A proline, set in a loop rich in proline and alanine, is the most distinctive residue of the site considered here on the DUF4279 domain-containing protein from Gimesia chilikensis. The binder is a nanobody. All structures and effects on binding described below are computed predictions, and none has been measured.

Target sequence: MAYFVSRADEAPLDPDRVESILSAGQSIVQWELVSTVPDLQGTCEFRSRMDQIAEVRVFTALISFEGDEDAILEFALWFQSQYDLPLVFGHPAAPAEIELTSIQTVEDLQSAMEDEWG

Starting nanobody: QVQLVESGGGLVQAGGSLRLSCAASGFTFSSRFRRWYRQAPGKEREWVAAIVPLDGIPYYADSVKGRFTISRDNAKNTVYLQMNSLKPEDTAVYYCNVPGRRKDNVRKAYWGQGTQVTVSA

Folding the sequences together gives this model.
Amino acid sequence: MAYFVSRADEAPLDPDRVESILSAGQSIVQWELVSTVPDLQGTCEFRSRMDQIAEVRVFTALISFEGDEDAILEFALWFQSQYDLPLVFGHPAAPAEIELTSIQTVEDLQSAMEDEWG
Amino acid sequence: QVQLVESGGGLVQAGGSLRLSCAASGFTFSSRFRRWYRQAPGKEREWVAAIVPLDGIPYYADSVKGRFTISRDNAKNTVYLQMNSLKPEDTAVYYCNVPGRRKDNVRKAYWGQGTQVTVSA
């Protein structure tokens, strides 16, 4: 499913900041800038501590994910820790977006998803 | 004052098409999802499609993929749902939505009033 992260203030992601974070991330595999596909800025894979994979696609307004849900949640929290502005976590079908700054662990994020998305 | 107003519903034969519109006023939510939901009599409201106006990337529920197309016109602050190959089970009130935020009382969800779509056999 296509989970996403975007800025809580609804502005576009800063592409230089995103590149700086993703090109340096220890768990990021094959960060690549993409210039040949409209709206797609870059791609990578994120490898979780349990060796699970999230496919990461960076667009202007959001980062979208596919793959292992636990890896996706781990990426979202890690990315918030690197990006100095508040981010939100969501899904196109979800009734509410979850602010990541108040979430500390994958388990806490899962609980918030159950509470809000149900 | 923020408003979402749906239009374009009606009665149509199975196999036919309709185009729904959701015009927004009092805001521009270019980075937030604009969504279509529907609710048939006696059923829970279900998500149908979503788009982020800034990127234009569409998302669909499995039940409508290949038949429905969501799009936007940012100059008009309007989102559309083109519904083709309509089936009787698509009969519902269709709602436009912008999602709210967990623990954010100032970023509430917005819903339109709904527009009825009826698909006859």

Numbering runs sequentially along each chain and follows no antibody scheme. The proline is target P92, which the starting binder surrounds with F33, W47, A50 and Y59. Nearby, binder CDR1 meets target E10, CDR2 covers target F59 to L62, and CDR3 runs along target E97. Each mutant is built on and compared with the reference, the best design up to that point.

Given V52T in CDR2, the mutant is expected to surpass the starting design in binding. Valine only grazes target A61 and L62, whereas the similarly sized threonine settles against L62. Binder Y59 also reaches target M1, although S31 loses its hydrogen bond to the target E10 backbone. Better packing may explain the gain, and T52 is kept.

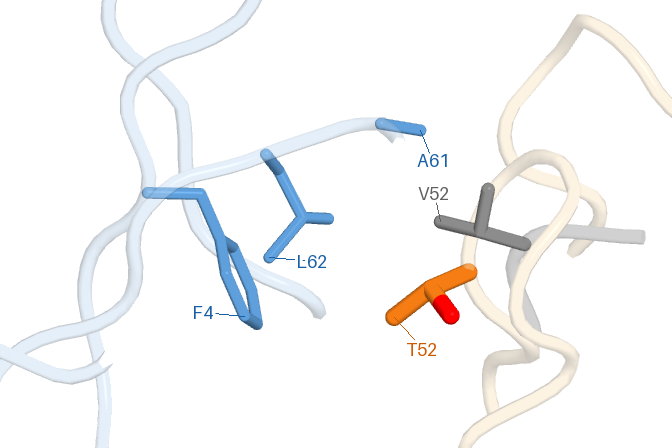
V52T beside target F4, A61 and L62, with the old side chain in gray, the new one in orange and target residues in blue. Dashes in these pictures mark polar contacts in a single prediction; the text follows the consensus of the predictions, so the two can differ.

For P99F in CDR3, the predicted outcome is a loss of affinity. Phenylalanine presses against target P95, A96 and E97, which proline only brushes. However, binder G100 loses its backbone hydrogen bond with target E97, and R101 leaves target V88. The bulky ring probably pushes the loop out of register, and P99 stays.

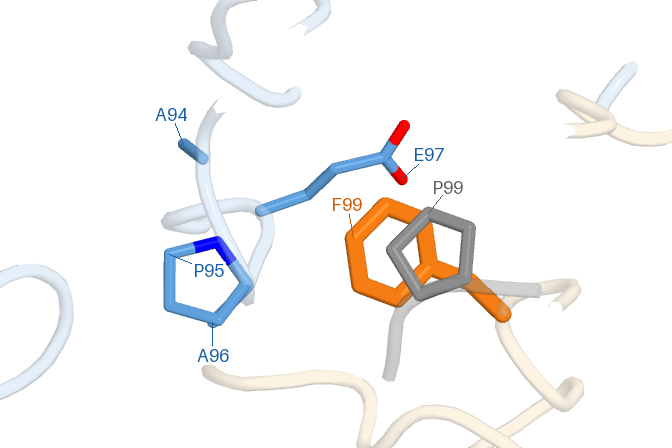
P99F with target A94, P95, A96 and E97.

Computed against the reference, D55K in CDR2 is strongly negative for binding. Aspartate hydrogen-bonds to target T60 and to the backbone of T60 and A61, despite lying near the like-charged target D39. Lysine might seem a better neighbor for D39, but the mutant yields no reliable pose. The short hydrogen-bond acceptor may matter more than the repulsion, and D55 stays.

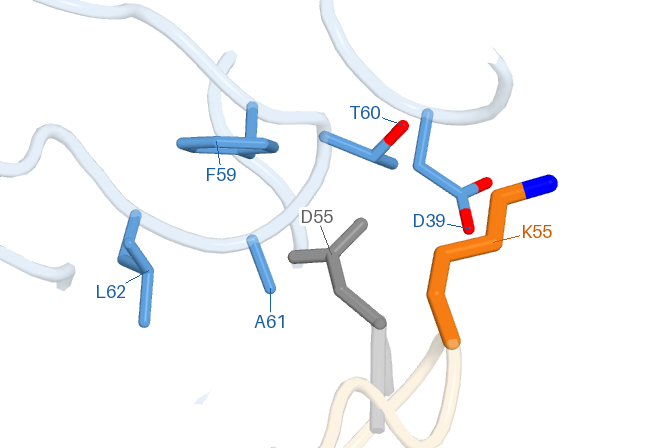
D55K with target D39 and F59 to L62.

Together, S31T in CDR1 and R102K in CDR3 improve predicted affinity. Threonine packs against and hydrogen-bonds to target E10, which serine scarcely reaches. Lysine gives up arginine's salt bridges to target D115 and E116, its packing there and its backbone bond to E97, and pairs with target E99 instead. Neither replacement can be credited alone, and both enter the reference.

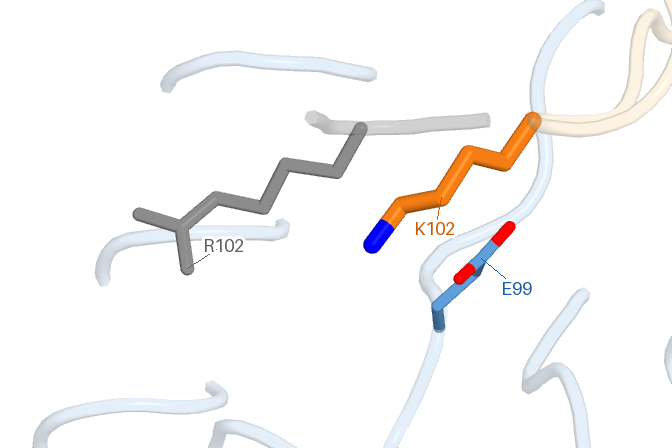
R102K with target E99, the old binder laid onto the new pose.

What R107L in CDR3 does to modelled binding is essentially nothing. Neither arginine nor leucine holds a steady contact with the target, so the charge seems dispensable in this setting. The reference is unchanged.

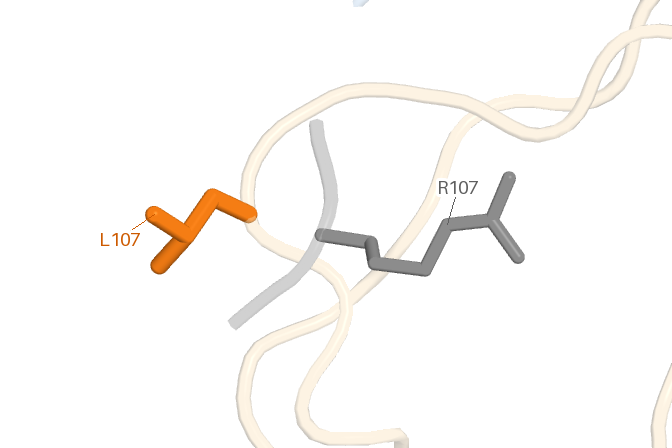
R107L, with no target residue close enough to be drawn.

In the calculations, R101G in CDR3 appears to compromise binding. Arginine forms a salt bridge with target E97, hydrogen-bonds to the A8 backbone and rests on V88, while glycine merely skims A96 and E97. Binder R107 takes over the salt bridge, apparently without making up for the rest. R101 is retained.

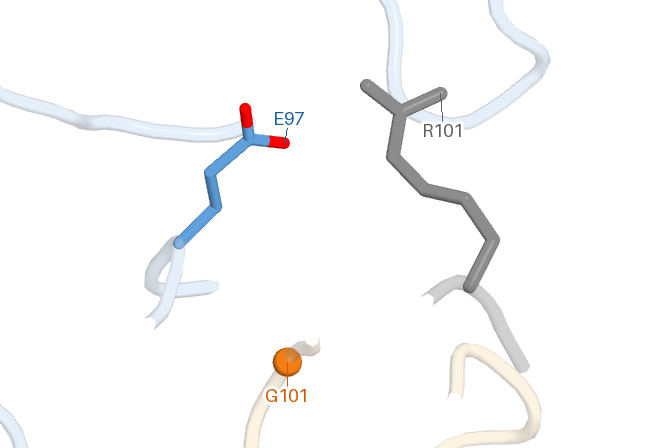
R101G with target E97, the old binder laid onto the new pose.

Given R32L and F33V in CDR1 and R101E in CDR3, the mutant is expected to fall far short of the reference. L32 still lies against target E10 but cannot form the salt bridge. V33 keeps target F4 and loses L62, and E101 has no lasting contact. Binder N105 and V106 find new partners in target E99, S102 and E116. Removing two positive charges and adding a negative one at an acidic surface is a plausible cause, though no replacement is isolated. The set is dropped.

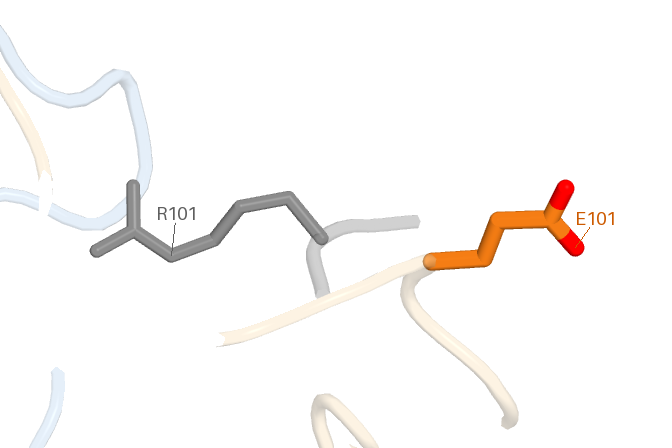
R101E, with the old binder laid onto the new pose and no target residue close enough to be drawn.

For A50Y in CDR2, the predicted outcome is a large loss of affinity. Alanine sits against target P92, and tyrosine keeps that contact while adding target F4. The contacts alone do not explain the loss, though a large ring may crowd the space around the proline. A50 stays.

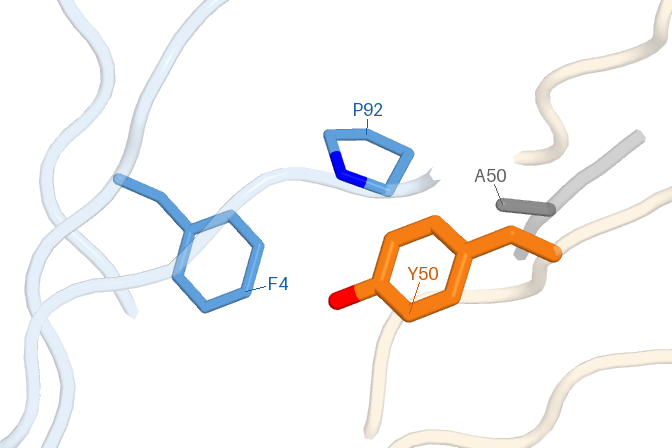
A50Y with target F4 and P92.

Computed against the reference, F33V and R34M in CDR1 with R107L in CDR3 are positive for binding. Valine again keeps target F4 and releases L62. Position 34 has no steady contact before or after, and L107 just brushes target E116. Binder T28 gains hydrogen bonds and packing with target E10, while L54 and D55 lose some of their hold. The source of the gain is unresolved, but F33V is evidently tolerable here, which points to the arginine replacements in its earlier combination. All three are carried forward.

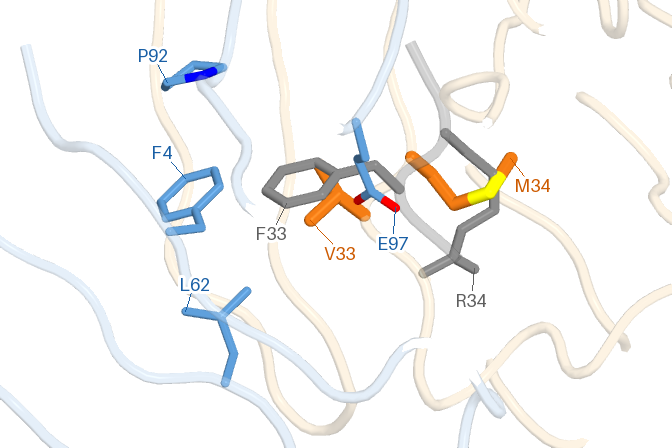
F33V and R34M with target F4, L62, P92 and E97.

The replacement D104G in CDR3 improves predicted affinity. Aspartate has no steady contact, and glycine only grazes target E99. Elsewhere, binder K102 and R35 gain salt bridges with target E99 and E97, respectively, and R32 bonds to the target R7 backbone, at some cost in packing on target F4 and A8. Removing a negative charge near acidic residues, or freeing the backbone to turn, may let the loop settle. G104 is adopted.

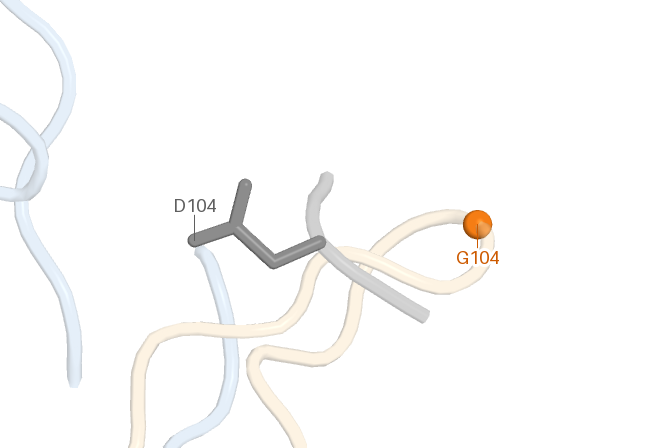
D104G, with the old binder laid onto the new pose and no target residue close enough to be drawn.

What V106K in CDR3 does to modelled binding is reduce it sharply. Valine rests against target E116, and lysine, despite its complementary charge, makes no stable contact. The salt bridges from binder R35 and K102 also disappear, while R32 and R101 shift their bonds. A compact nonpolar side chain seems to help seat this loop, and V106 stays.

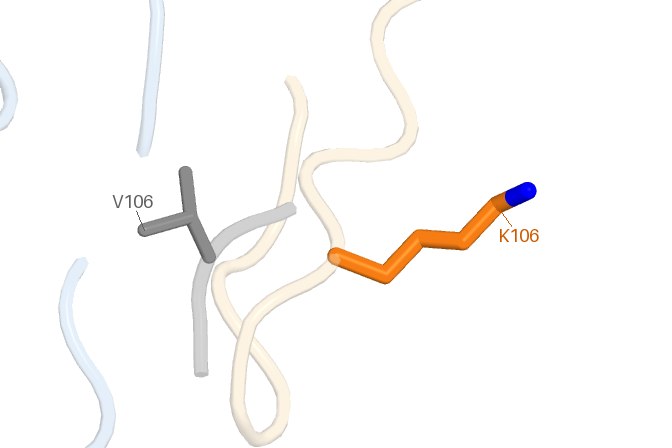
V106K, with the old binder laid onto the new pose and no target residue close enough to be drawn.

In the calculations, R32P in CDR1 appears to compromise binding severely. Arginine links the target R7 backbone, E10 and E97, whereas proline retains only the packing against E10. Binder T28 also loses a hydrogen bond to that glutamate. The missing reach and charge probably matter, and proline may distort the loop as well. R32 is retained.

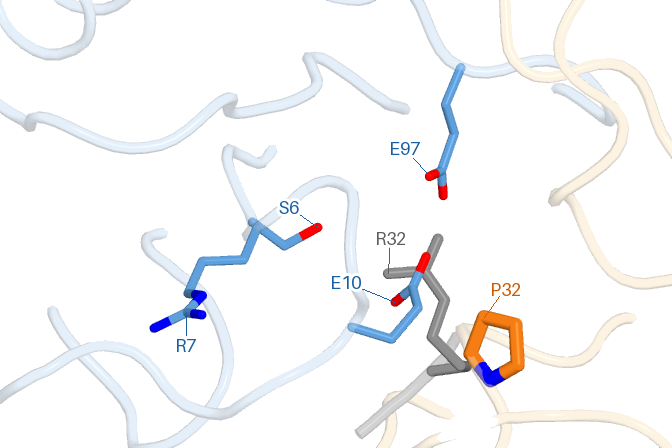
R32P with target S6, R7, E10 and E97.

Given A50Q and D55E in CDR2 and K102S in CDR3, the mutant is expected to bind far more weakly than the reference. In the reference, A50 touches target P92, the D55 backbone bonds to target D39, and K102 pairs with target E99. The mutant has no dependable pose, so the cause cannot be assigned, although enlarging position 50 and lengthening position 55 each echo an earlier loss. None is kept.

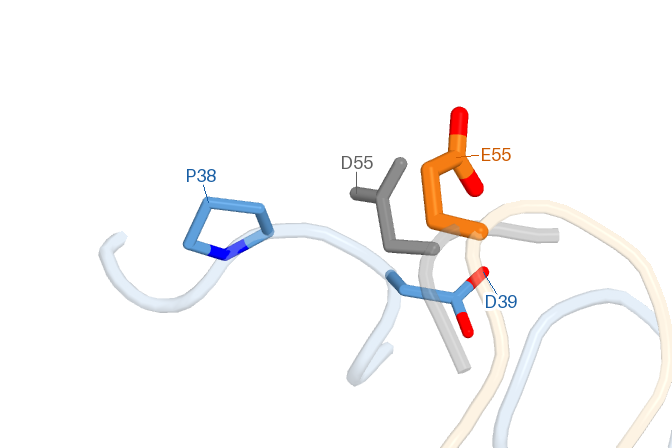
D55E with target P38 and D39.

For L54R in CDR2, the predicted outcome is a steep loss of affinity. Leucine lies against target D39 and T60, and with arginine no credible complex emerges. As at position 55, a positive charge near D39 brings no apparent benefit, perhaps because the long side chain fits poorly. L54 stays.

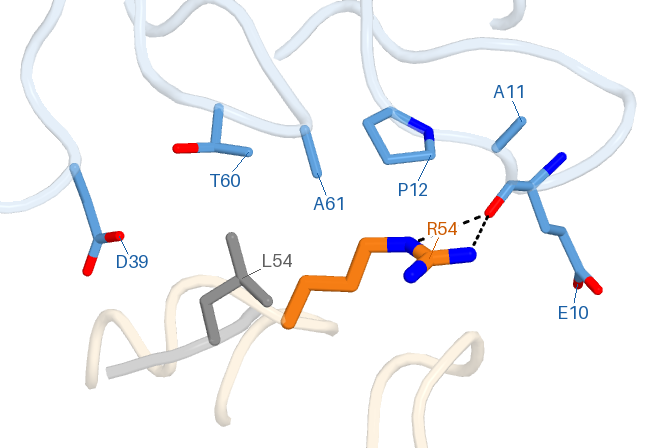
L54R with target E10, A11, P12, D39, T60 and A61.

Computed against the reference, R32Q in CDR1 with P53V in CDR2 is strongly negative for binding. Glutamine cannot reproduce arginine's salt bridge to target E97, and valine replaces a rigid proline nestled against target A61 and L62. No pose is reliable enough to show new contacts. Either replacement could be responsible, and both are discarded.

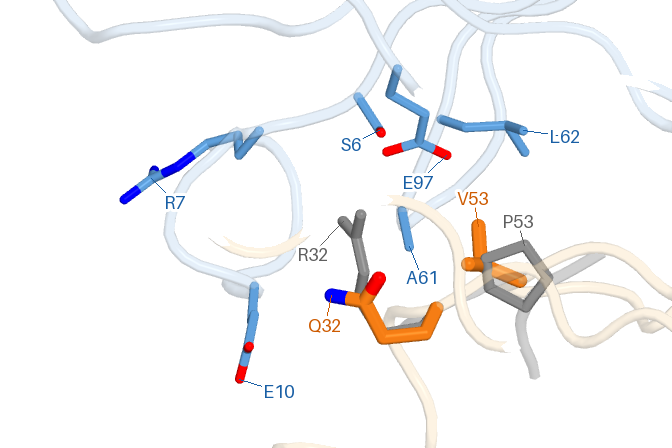
R32Q and P53V with target S6, R7, E10, A61, L62 and E97, the mutant laid onto the earlier design's pose.

The replacement P99R in CDR3 greatly weakens predicted affinity. Proline packs against target A96 and E97, while arginine bonds to target S6 and the R7 backbone and forms a salt bridge with E97. Binder R32 loses its own bonds to R7 and E97 and turns to E10, and A109 loses its backbone bond to target P95. The new arginine seems to displace an existing one, and P99 stays.

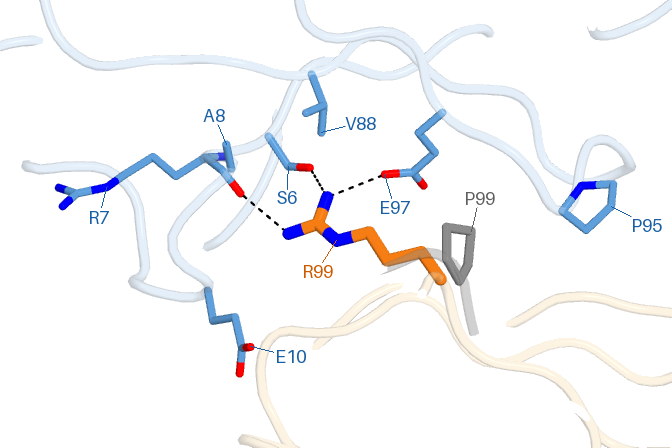
P99R with target S6, R7, A8, E10, V88, P95 and E97.

What P99A does to modelled binding is next to nothing. Alanine preserves the packing against target A96 and E97, although the backbone bond from binder A109 to target P95 again disappears. Set beside phenylalanine and arginine, this suggests that small size matters more here than the proline ring. The reference is unchanged.

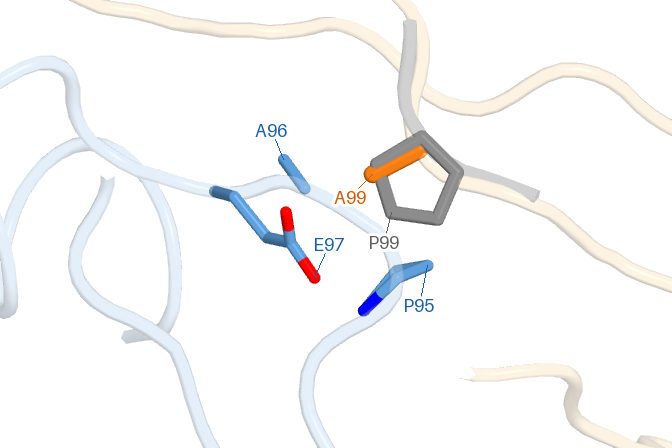
P99A with target P95, A96 and E97.

The best design overall is the D104G mutant, which carries S31T, F33V, R34M, V52T, R102K, D104G and R107L. It is predicted to bind far better than the starting nanobody, with a confidently modelled interface.

Final nanobody: QVQLVESGGGLVQAGGSLRLSCAASGFTFSTRVMRWYRQAPGKEREWVAAITPLDGIPYYADSVKGRFTISRDNAKNTVYLQMNSLKPEDTAVYYCNVPGRKKGNVLKAYWGQGTQVTVSA

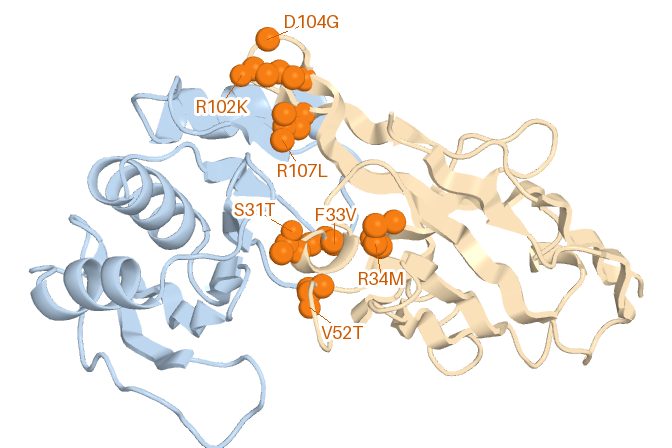
The final complex, with the target in pale blue, the binder in pale orange and side chains that differ from the start as orange spheres.

The predictions favor a binder that encloses the target's P92 to P95 loop with aromatic residues at 37, 47, 59 and 111, bonds to its backbone through R35, and keeps a small residue at 50. In CDR1, they favor threonines at 28 and 31 against target E10, and arginine at 32 reaching R7 and E97, with valine at 33 sufficient to cover F4. In CDR2, they favor T52, P53 and L54 against target T60 to L62 and D39, with aspartate retained at 55.

In CDR3, the preferred pattern is proline or alanine at 99, glycine at 104 and valine at 106. Binder N105, L107 and A109 pair through their backbones with target E99, E97 and P95, while K102 and K108 meet target E99 and E116. Arginine at 101 is favored over glycine, although it holds no steady contact in the final model.

The predictions argue against bulk at 50 or 99 and against losing R32. They also argue against adding positive charge simply because the surface is acidic, since lysine or arginine at 54, 55, 99 or 106 is computed to weaken binding greatly in every case tried.